A nanobody for the omega subunit of an actinobacterial RNA polymerase: side-chain changes at the binding site

The target is the omega subunit of the DNA-directed RNA polymerase from an Actinomycetota bacterium, a small protein that helps the polymerase assemble. The site posed a mixed chemical problem. One part is helical, with basic and acidic side chains set among greasy ones. Beside it runs a strand whose backbone is open to pairing, and next to that a loop combines asparagines with hydrophobic residues. A binder therefore had to match charge, bury nonpolar surface and satisfy polar backbone at once. Everything reported here, structures and outcomes alike, was computed, and nothing was measured at the bench.

Target sequence: MSEKLEGIVSPSIDNLLNVVPSKYELVMVASKRARQINEYYSSLQDGSLFNNVGPLVDAYPEEKPLTIALKEIDQSKLQVTPAE
Starting nanobody sequence: QVQLVETGGGLVQPGGSLRLSCAASGFTISEYPIGWARQVPGKGLEWVSYILDAGIVSYQDSVKGRFTISRDNAKSTVYLQMNSLKPEDTAVYYCATGFGLPGRRIIISSWGQGTQVTVSS

Backbone model:
């Protein structure tokens, strides 16, 4: 099943930077979420218990985890807090 | 053996505040996503807020700006500070680890027995 080619194909950089003000932090956050989403899907296929959080936004099963992570940031589902 | 125990629920008037606590044992809370889901009367289970990683948290749109999630790793405790409470926040709140939304059903890997929060005039 093909994905929709119209609409949000690439989140606005301005919106992403409102949530994550540093481009380096934005990449790190998106990468970490993408890995968690990928691990969540792997756990579903294995039928194993999992300690991961799947997509926080509507997502098609064939969407790449990084795309889903960027949608989460664009829809303000994630907040970056001062860590450490 | 993973155990999660929620406390801090109660009856509060609209506009009030409550702080929920989740005592965790059997795992290191800093290594796993952990957060809160709630069972809303007549609407089912919905996620509320999670600590996904160091420095990364999530909030459902309906609670953003009013609820604050935090944790104390030394005490193995997760907190949910709930301010500006509304009647629609009435629910049983569960501390929970990993979850997903396969189809329209939420699945939670581990959760506690829950704590009742009632917001009523």
């Amino acid at each position: 099943m093909s994905e929709k080619l119209e609409g949000i194909v690439s989140p606005s950089i301005d919106n992403l930077l409102n949530v994550v003000p540093s481009k380096y932090e934005l990449v790190m956050v998106a990468s970490k979420r993408a890995r968690q989403i990928n691990e969540y899907y792997s756990s579903l296929q294995d039928g194993s218990l999992f300690n991961n959080v799947g997509p926080l936004v509507d997502a098609y099963p064939e969407e790449k985890p990084l795309t889903i992570a960027l949608k989460e940031i664009d829809q303000s589902k994630l907040q970056v807090t001062p860590a450490e | 053996q993973v155990q999660l125990v929620e406390t801090g629920g109660g009856l509060v008037q609209p506009g009030g505040s409550l702080r929920l606590s989740c005592a965790a044992s059997g795992f290191t809370i800093s290594e796993y996503p952990i957060g809160w889901a709630r069972q809303v009367p007549g609407k089912g289970l919905e996620w509320v807020s999670y600590i996904l990683d160091a420095g990364i948290v999530s909030y459902q749109d309906s609670v953003k700006g009013r609820f604050t999630i935090s944790r104390d790793n030394a005490k193995s405790t997760v907190y949910l500070q709930m301010n500006s409470l509304k009647p629609e926040d009435t629910a049983v709140y569960y501390c929970a680890t990993g979850f997903g939304l396969p189809g329209r059903r939420i699945i939670i890997s581990s959760w506690g027995q829950g704590t009742q929060v009632t917001v009523s005039s």

Residues are numbered sequentially along each chain, not by an antibody scheme. In the starting model, the binder's CDR2 did most of the work. Its Ile56 sat against target Val29, Lys32 and Leu78, while Gly55 and Val57 paired backbone to backbone with target Thr81 and Gln79. In CDR3, binder Phe99 paired through its backbone with target Asn52 and Gly54, and its ring lay on Val53 and Leu56. This design was the current lead at the outset.

The first variant combined G55S, in the middle of CDR2, with T97I, at the start of CDR3. With both changes in place, the target was predicted to be engaged worse than by the current lead. Ser55 kept the backbone pairing with target Thr81 and added a hydrogen bond to Lys32. Ile97, however, lost Thr97's marginal contact with target Asn51, and the binder's Ser109 lost its hydrogen bond to the backbone of Phe50. Perhaps the new serine contact was too little to offset these losses, but the pair cannot be separated. The lead stayed as it was.

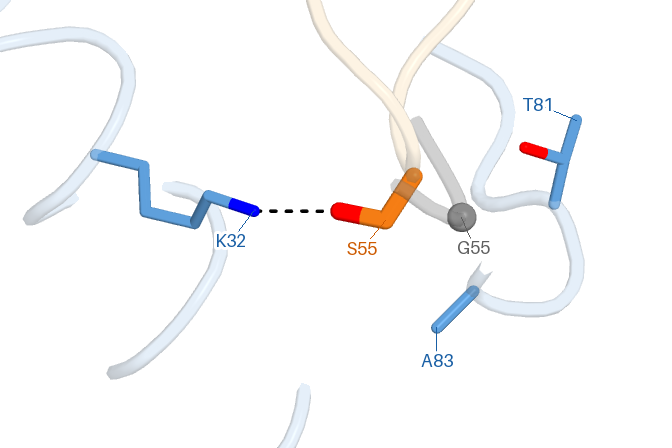
Close-up of G55S, with the old side chain in gray, the new one in orange, and target residues Lys32, Thr81 and Ala83 in blue. Dashes in these pictures mark polar contacts in a single prediction; the text counts only contacts that most of the models share.

The next variant carried Y32Q in CDR1, G55R in CDR2 and L101P in CDR3. Relative to the current lead, the three changes together were predicted to strengthen the association with the target. Arg55 formed a salt bridge with target Glu25, hydrogen-bonded to the backbone of Thr81 and lay against Ala83, where glycine had offered only backbone. Gln32 still rested on target Asn51, and Pro101 stayed as marginal as Leu101 had been. The new charge pairing plausibly helped, though no single change can claim the gain. All three were carried forward.

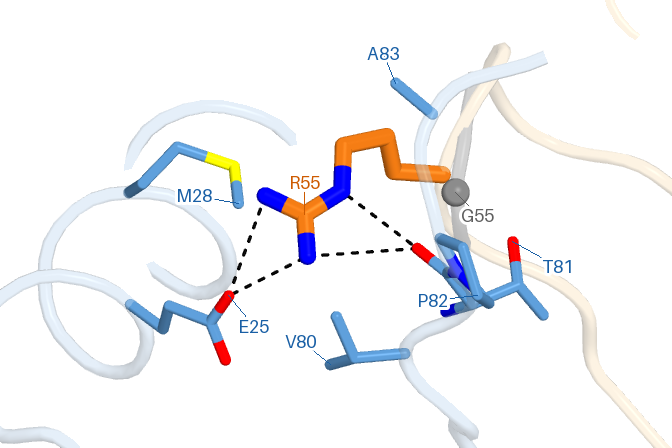
Close-up of G55R beside target residues Glu25, Met28, Val80, Thr81, Pro82 and Ala83.

I56W and G100L came next, one at the center of CDR2 and the other in CDR3. Where they were made, the binder's predicted affinity slipped by a large margin. Ile56 had filled a space between target Val29, Lys32 and Leu78, while Gly100 had only grazed Tyr40. The variant gave no dependable model, so its new contacts cannot be read. Tryptophan is much larger than isoleucine and may not have fitted, but the leucine could equally have contributed. Neither change was kept.

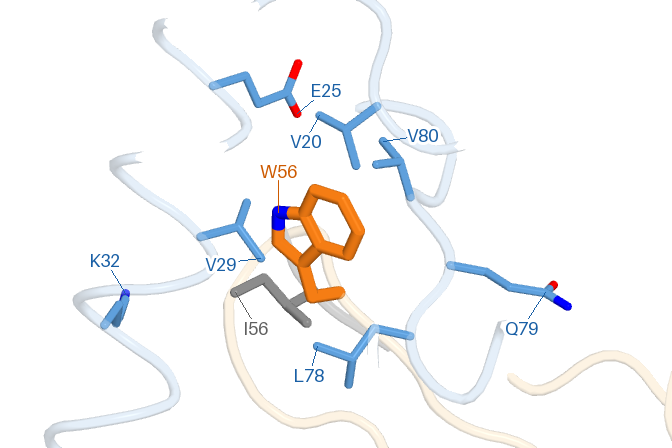
Close-up of I56W, drawn with target residues including Val29, Lys32, Leu78 and Val80.

F99Q was a single change in CDR3. The variant was predicted to show weaker binding than the current lead. Phe99 had paired backbone to backbone with target Asn52 and Gly54. With glutamine there, that pairing disappeared, and the side chain lay against target Tyr40 and Phe50 instead. The likeliest reason is the lost backbone pairing, which the new side-chain contacts did not make up for. Phe99 stayed.

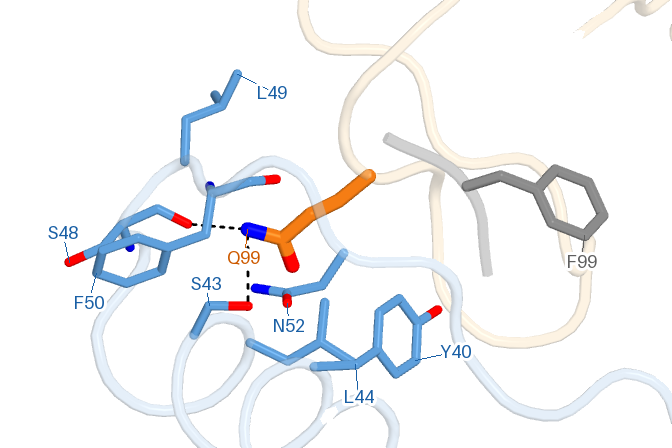
Close-up of F99Q, with target residues Tyr40, Ser43, Leu44, Ser48, Leu49, Phe50 and Asn52.

The following variant joined R55L in CDR2 to G100F and S109F in CDR3. With these in place, the target was predicted to be engaged far worse than by the current lead. Arg55 had held target Glu25 by a salt bridge, and Ser109 had hydrogen-bonded to the backbone of Phe50. No trustworthy pose emerged for the variant, so what replaced those contacts is unknown. Leucine and phenylalanine can supply neither a charge nor a side-chain hydrogen bond, which may explain part of the drop. The lead was unchanged.

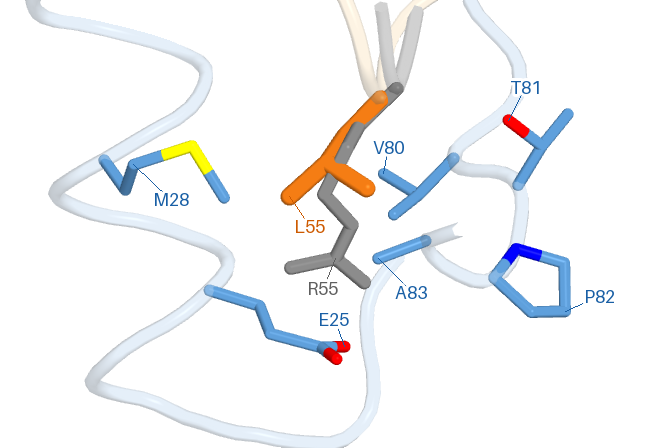
Close-up of R55L, showing target residues Glu25, Met28, Val80, Thr81, Pro82 and Ala83.

Three changes then arrived together: D53E and Y59W in CDR2, and F99I in CDR3. Relative to the current lead, they were predicted to weaken the association with the target. Asp53 had made a salt bridge with target Lys32, whereas Glu53 only lay against it. Trp59 kept Tyr59's contact with target Gln79 and gained backbone pairing with Lys77. Ile99 retained the backbone pairing with Asn52 and Gly54 and touched Val53. The lost salt bridge is the clearest deficit, since glutamate has the same charge but a longer side chain. None of the three was adopted.

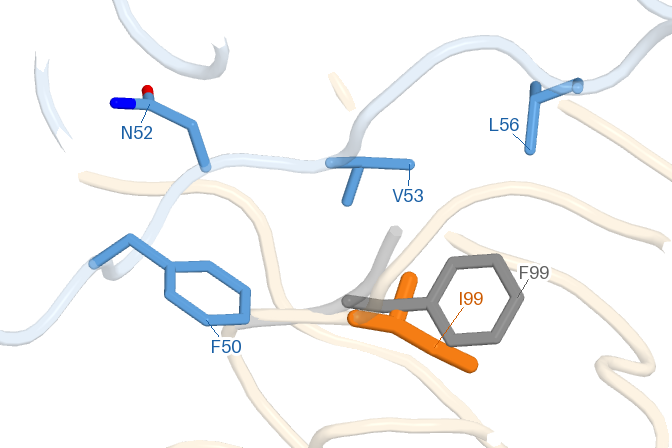
Close-up of F99I, with target residues Phe50, Asn52, Val53 and Leu56.

S58A was a lone change in CDR2. Where it was made, the binder's predicted affinity climbed. Both Ser58 and Ala58 had only marginal contact with target Leu56, Lys77 and Leu78. The visible difference lay next door, where the binder's Arg55 now also rested on target Met28 and Thr81. Removing a hydroxyl from a partly greasy setting may have helped, although the contacts at position 58 itself do not show why. Ala58 joined the lead.

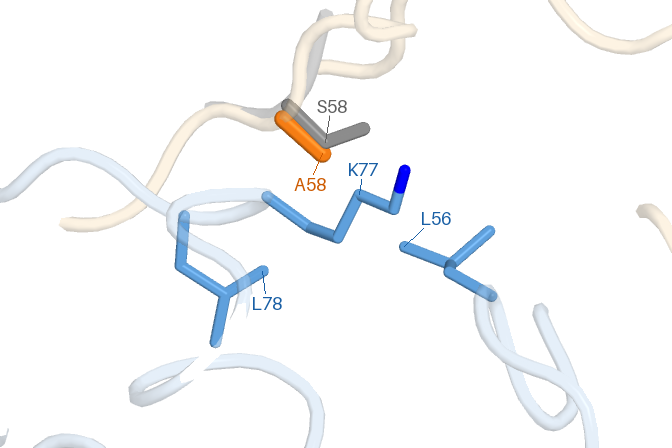
Close-up of S58A beside target residues Leu56, Lys77 and Leu78.

A54P, also in CDR2, was tried alone. The variant was predicted to show binding about on par with the current lead. Pro54 kept the backbone hydrogen bond to target Thr81 but gave up Ala54's contact with Glu84. Binder Thr97 lost a hydrogen bond to target Asn51, while Asp53 made fuller contact with Lys32. These small shifts may simply have balanced out. Alanine was retained.

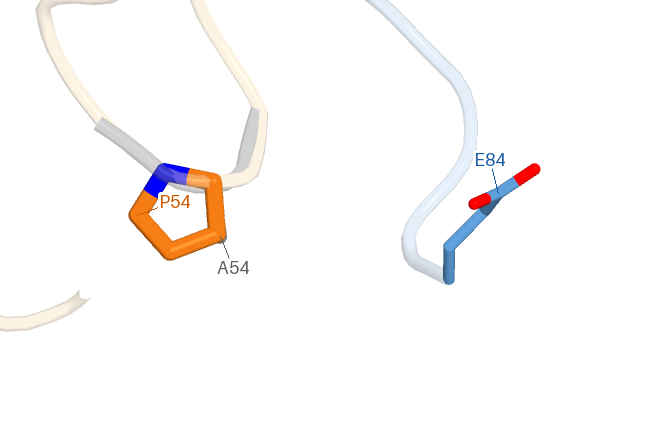
Close-up of A54P, drawn with target residue Glu84.

L52P and Y59P in CDR2 were combined with F99G in CDR3. With all three in place, the target was predicted to be engaged far worse than by the current lead. Leu52 had lain on target Arg33 and Val53, and Tyr59 had rested on Gln79 while pairing by backbone with Lys77. The variant produced no reliable model, so its own contacts are unknown. All three changes removed side-chain bulk, and proline also restricts the backbone, so a loss is unsurprising, but its source cannot be assigned. The lead remained.

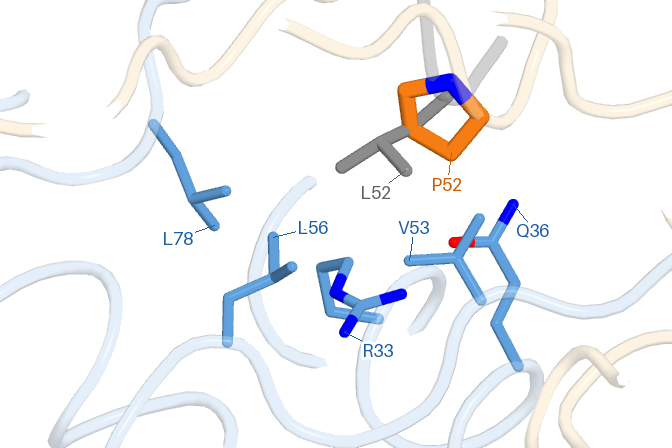
Close-up of L52P, with the variant laid onto the earlier design's pose near target residues Arg33, Gln36, Val53, Leu56 and Leu78.

D53Y in CDR2 was paired with T97S in CDR3. Relative to the current lead, this variant was predicted to weaken the association with the target greatly. Tyr53 still lay against target Lys32, but the salt bridge made by Asp53 was gone. Ser97 preserved Thr97's hydrogen bond to target Asn51. Losing a negative charge beside a lysine is the likelier cause, although the two changes were not tested apart. Asp53 and Thr97 stayed.

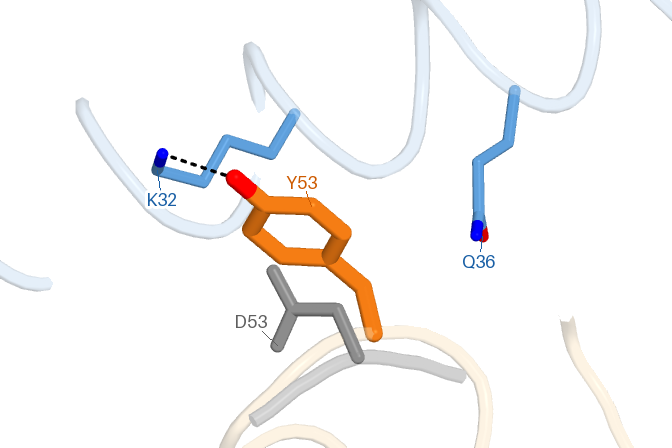
Close-up of D53Y, with target residues Lys32 and Gln36.

I108M sat late in CDR3. Where it was made, the binder's predicted affinity was preserved, at about the level of the current lead. Neither Ile108 nor Met108 had any lasting contact with the target, and no other contact shifted. Exchanging one nonpolar side chain for another away from the interface would be expected to matter little. Isoleucine was kept.

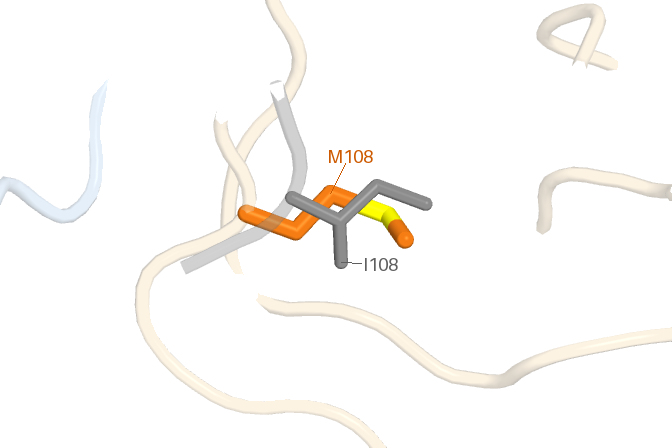
Close-up of I108M, where no target residue lies close enough to be drawn.

G100Y and P102L were neighboring changes in CDR3. Together they were predicted to show stronger binding than the current lead. Gly100 had offered target Tyr40 only a backbone hydrogen bond. Tyr100 lay against target Tyr40, Leu44, Leu49 and Asn52, and its side chain hydrogen-bonded to Asn52 and to the backbone of Phe50. Leu102 rested on target Leu44, where Pro102 had just brushed Tyr40. Tyrosine can bury its ring and still form hydrogen bonds, which plausibly suits this loop of mixed character, but the two changes share the credit. Both were carried forward.

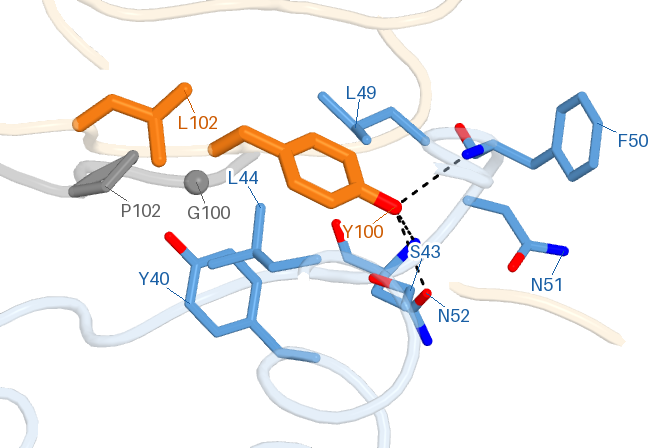
Close-up of G100Y and P102L, with target residues including Tyr40, Leu44, Leu49, Phe50 and Asn52.

D53V was then made alone. With it in place, the target was predicted to be engaged far worse than by the current lead. Asp53's salt bridge with target Lys32 was replaced by slight contact with Lys32 and Gln36. Nearby, binder Ala54 lost its backbone hydrogen bond to target Thr81. Valine is uncharged, so it could not answer the lysine, and here no other change clouds the reading. Asp53 stayed.

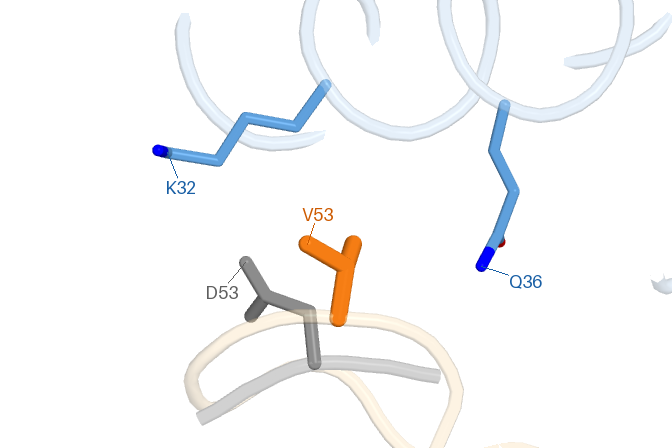
Close-up of D53V beside target residues Lys32 and Gln36.

F99S was another single change in CDR3. Relative to the current lead, it was predicted to weaken the association with the target. Ser99 kept the backbone pairing with target Gly54 but lost the pairing with Asn52, along with Phe99's contacts on Val53 and Leu56. Binder Gln32 also let go of target Asn51. Serine is small and polar, so it probably could not cover the hydrophobic surface that phenylalanine had. The lead held.

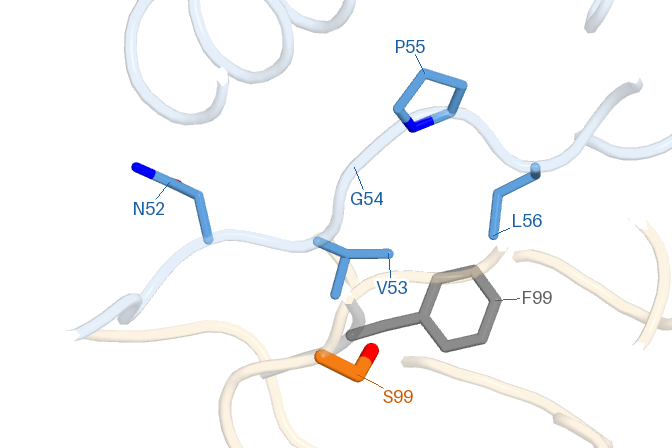
Close-up of F99S, with target residues Asn52, Val53, Gly54, Pro55 and Leu56.

R55Y in CDR2 came with Y100G in CDR3. Where both were made, the binder's predicted affinity slipped. Tyr55 kept the backbone hydrogen bonds to target Thr81 but lost the salt bridge with Glu25 and the contacts with Met28 and Ala83. Gly100 returned to a single backbone hydrogen bond to target Tyr40. Tyrosine carries no positive charge for the glutamate, and glycine has no side chain to fill the loop, so either could account for the predicted loss. Both were dropped.

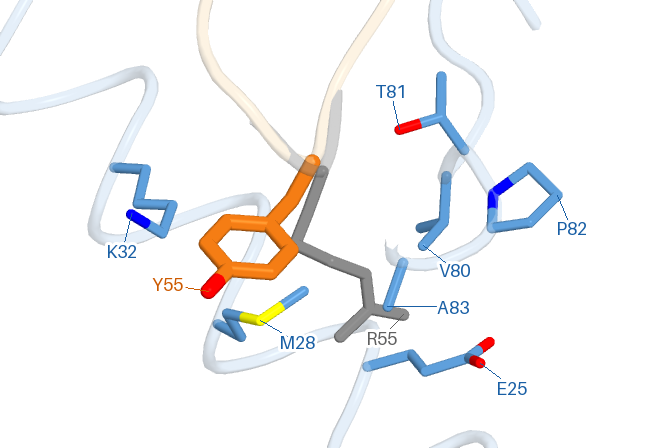
Close-up of R55Y, with target residues including Glu25, Met28, Lys32, Thr81 and Ala83.

The next variant held D53A and A58V in CDR2 and P101Y in CDR3. It was predicted to show far weaker binding than the current lead. Ala53 touched target Lys32 without a salt bridge. Val58 made fuller contact with Leu56, Lys77 and Leu78, while Tyr101 kept Gly54 but lost Pro101's contacts with Tyr40. The missing charge at position 53 probably contributed, but the other two changes cannot be cleared. All three were set aside.

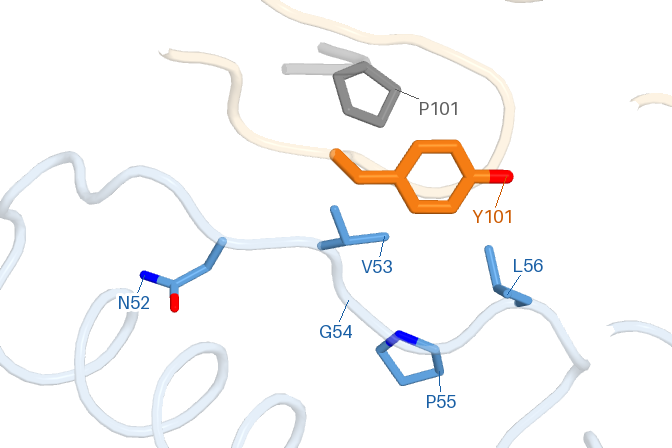
Close-up of P101Y, with the old binder laid onto the new pose near target residues Asn52, Val53, Gly54, Pro55 and Leu56.

A54P, R55Y and Y100G followed as a set. With them in place, the target was predicted to be engaged worse than by the current lead. Pro54 had only faint contact with target Thr81, Tyr55 again lacked the salt bridge with Glu25, and Gly100 again had just its backbone bond to Tyr40. Binder Leu102 also left target Leu44. The loss of charge and of aromatic surface may both have counted, with no way to divide the blame. The lead did not move.

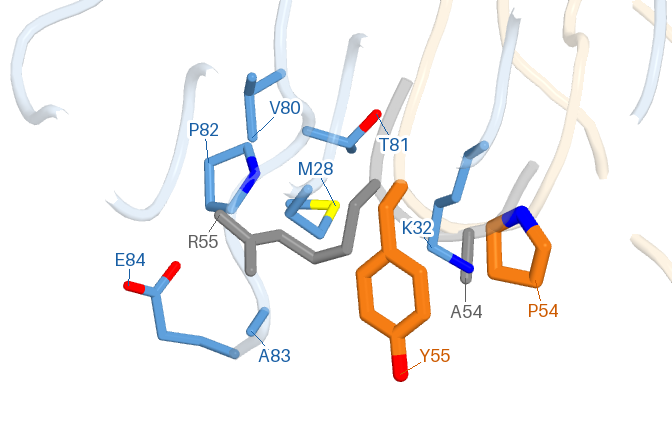
Close-up of R55Y and A54P, with target residues including Met28, Lys32, Thr81, Ala83 and Glu84.

A58Y was tested by itself in CDR2. Relative to the current lead, it was predicted to weaken the association with the target greatly. Tyr58 gained contact with target Leu56, but the binder's Trp47 lost both Leu56 and Lys77, and Leu52 lost Arg33. The much bulkier side chain probably displaced its neighbors. Ala58 stayed.

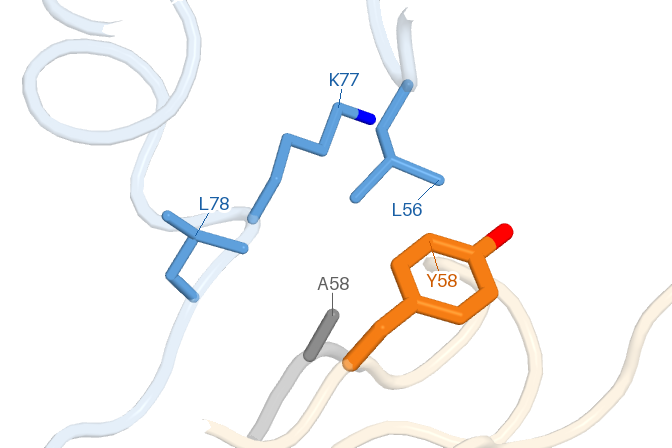
Close-up of A58Y, with target residues Leu56, Lys77 and Leu78.

R55G and Y59R in CDR2 were then joined by Y100R in CDR3. Where these were made, the binder's predicted affinity slipped by a large margin. Gly55 kept only its backbone pairing with target Thr81. Arg59 retained Tyr59's contacts and added a hydrogen bond to the backbone of Ser76. Arg100 held just a hydrogen bond to Tyr40 in place of Tyr100's broad contact. Stripping the side chain from position 55 and the aromatic ring from position 100 may have outweighed the gain at 59, though the three were not separated. None was kept.

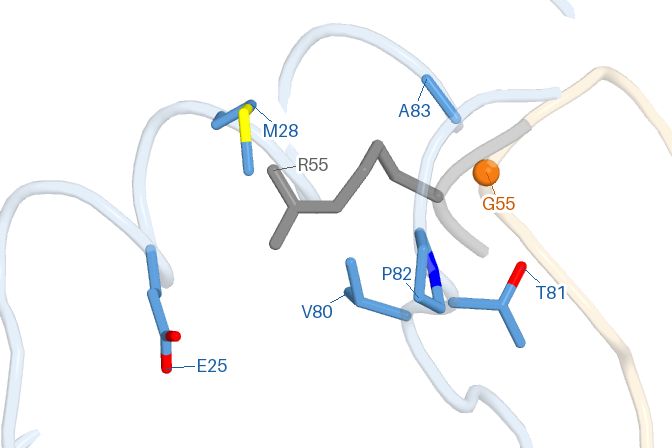
Close-up of R55G, with target residues Glu25, Met28, Val80, Thr81, Pro82 and Ala83.

The overall best was therefore the lead formed by G100Y and P102L on top of Y32Q, G55R, L101P and S58A. It was predicted to bind far better than the starting design, and its modelled interface was confident.

Final nanobody sequence: QVQLVETGGGLVQPGGSLRLSCAASGFTISEQPIGWARQVPGKGLEWVSYILDARIVAYQDSVKGRFTISRDNAKSTVYLQMNSLKPEDTAVYYCATGFYPLGRRIIISSWGQGTQVTVSS

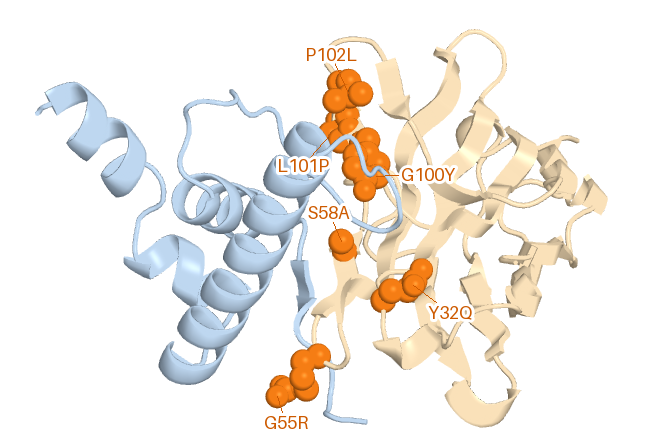
The whole final complex, with the target in pale blue, the binder in pale orange, and the side chains that differ from the start as orange spheres.

For this target, the predictions favor a CDR2 that answers charge with charge. The firmest case is position 53, where aspartate faced target Lys32: valine alone was costly, and glutamate, tyrosine and alanine all fared worse in combinations. Position 55 appears to want arginine, which reached target Glu25 and the Thr81 backbone. Serine, leucine, tyrosine and glycine were all in weaker variants, but always with other changes. Between these two, position 54 seemed tolerant, since proline alone made little difference.

Position 58 is predicted to want a small side chain. Alanine improved on serine, while tyrosine was strongly unfavorable; valine fared badly too, but in company. Leucine at 52, isoleucine at 56 and tyrosine at 59 are best left alone, although each was disturbed only alongside other changes.

In CDR3, the predictions favor phenylalanine at 99, which joined backbone pairing to hydrophobic contact; glutamine and serine each weakened the predicted binding on their own. Tyrosine at 100 and leucine at 102 suited the loop around target Leu44, Leu49 and Asn52, but they arrived together. Glycine and arginine at 100 later appeared only in weaker combinations. Proline at 101 and glutamine at 32 belong to the best design without having been isolated, and position 108 looked indifferent to a swap for methionine.

What the predictions advise against is removing the charge at 53, adding bulk at 58, or trading the aromatic ring at 99 for a polar side chain. Whether the final design truly binds remains to be tested.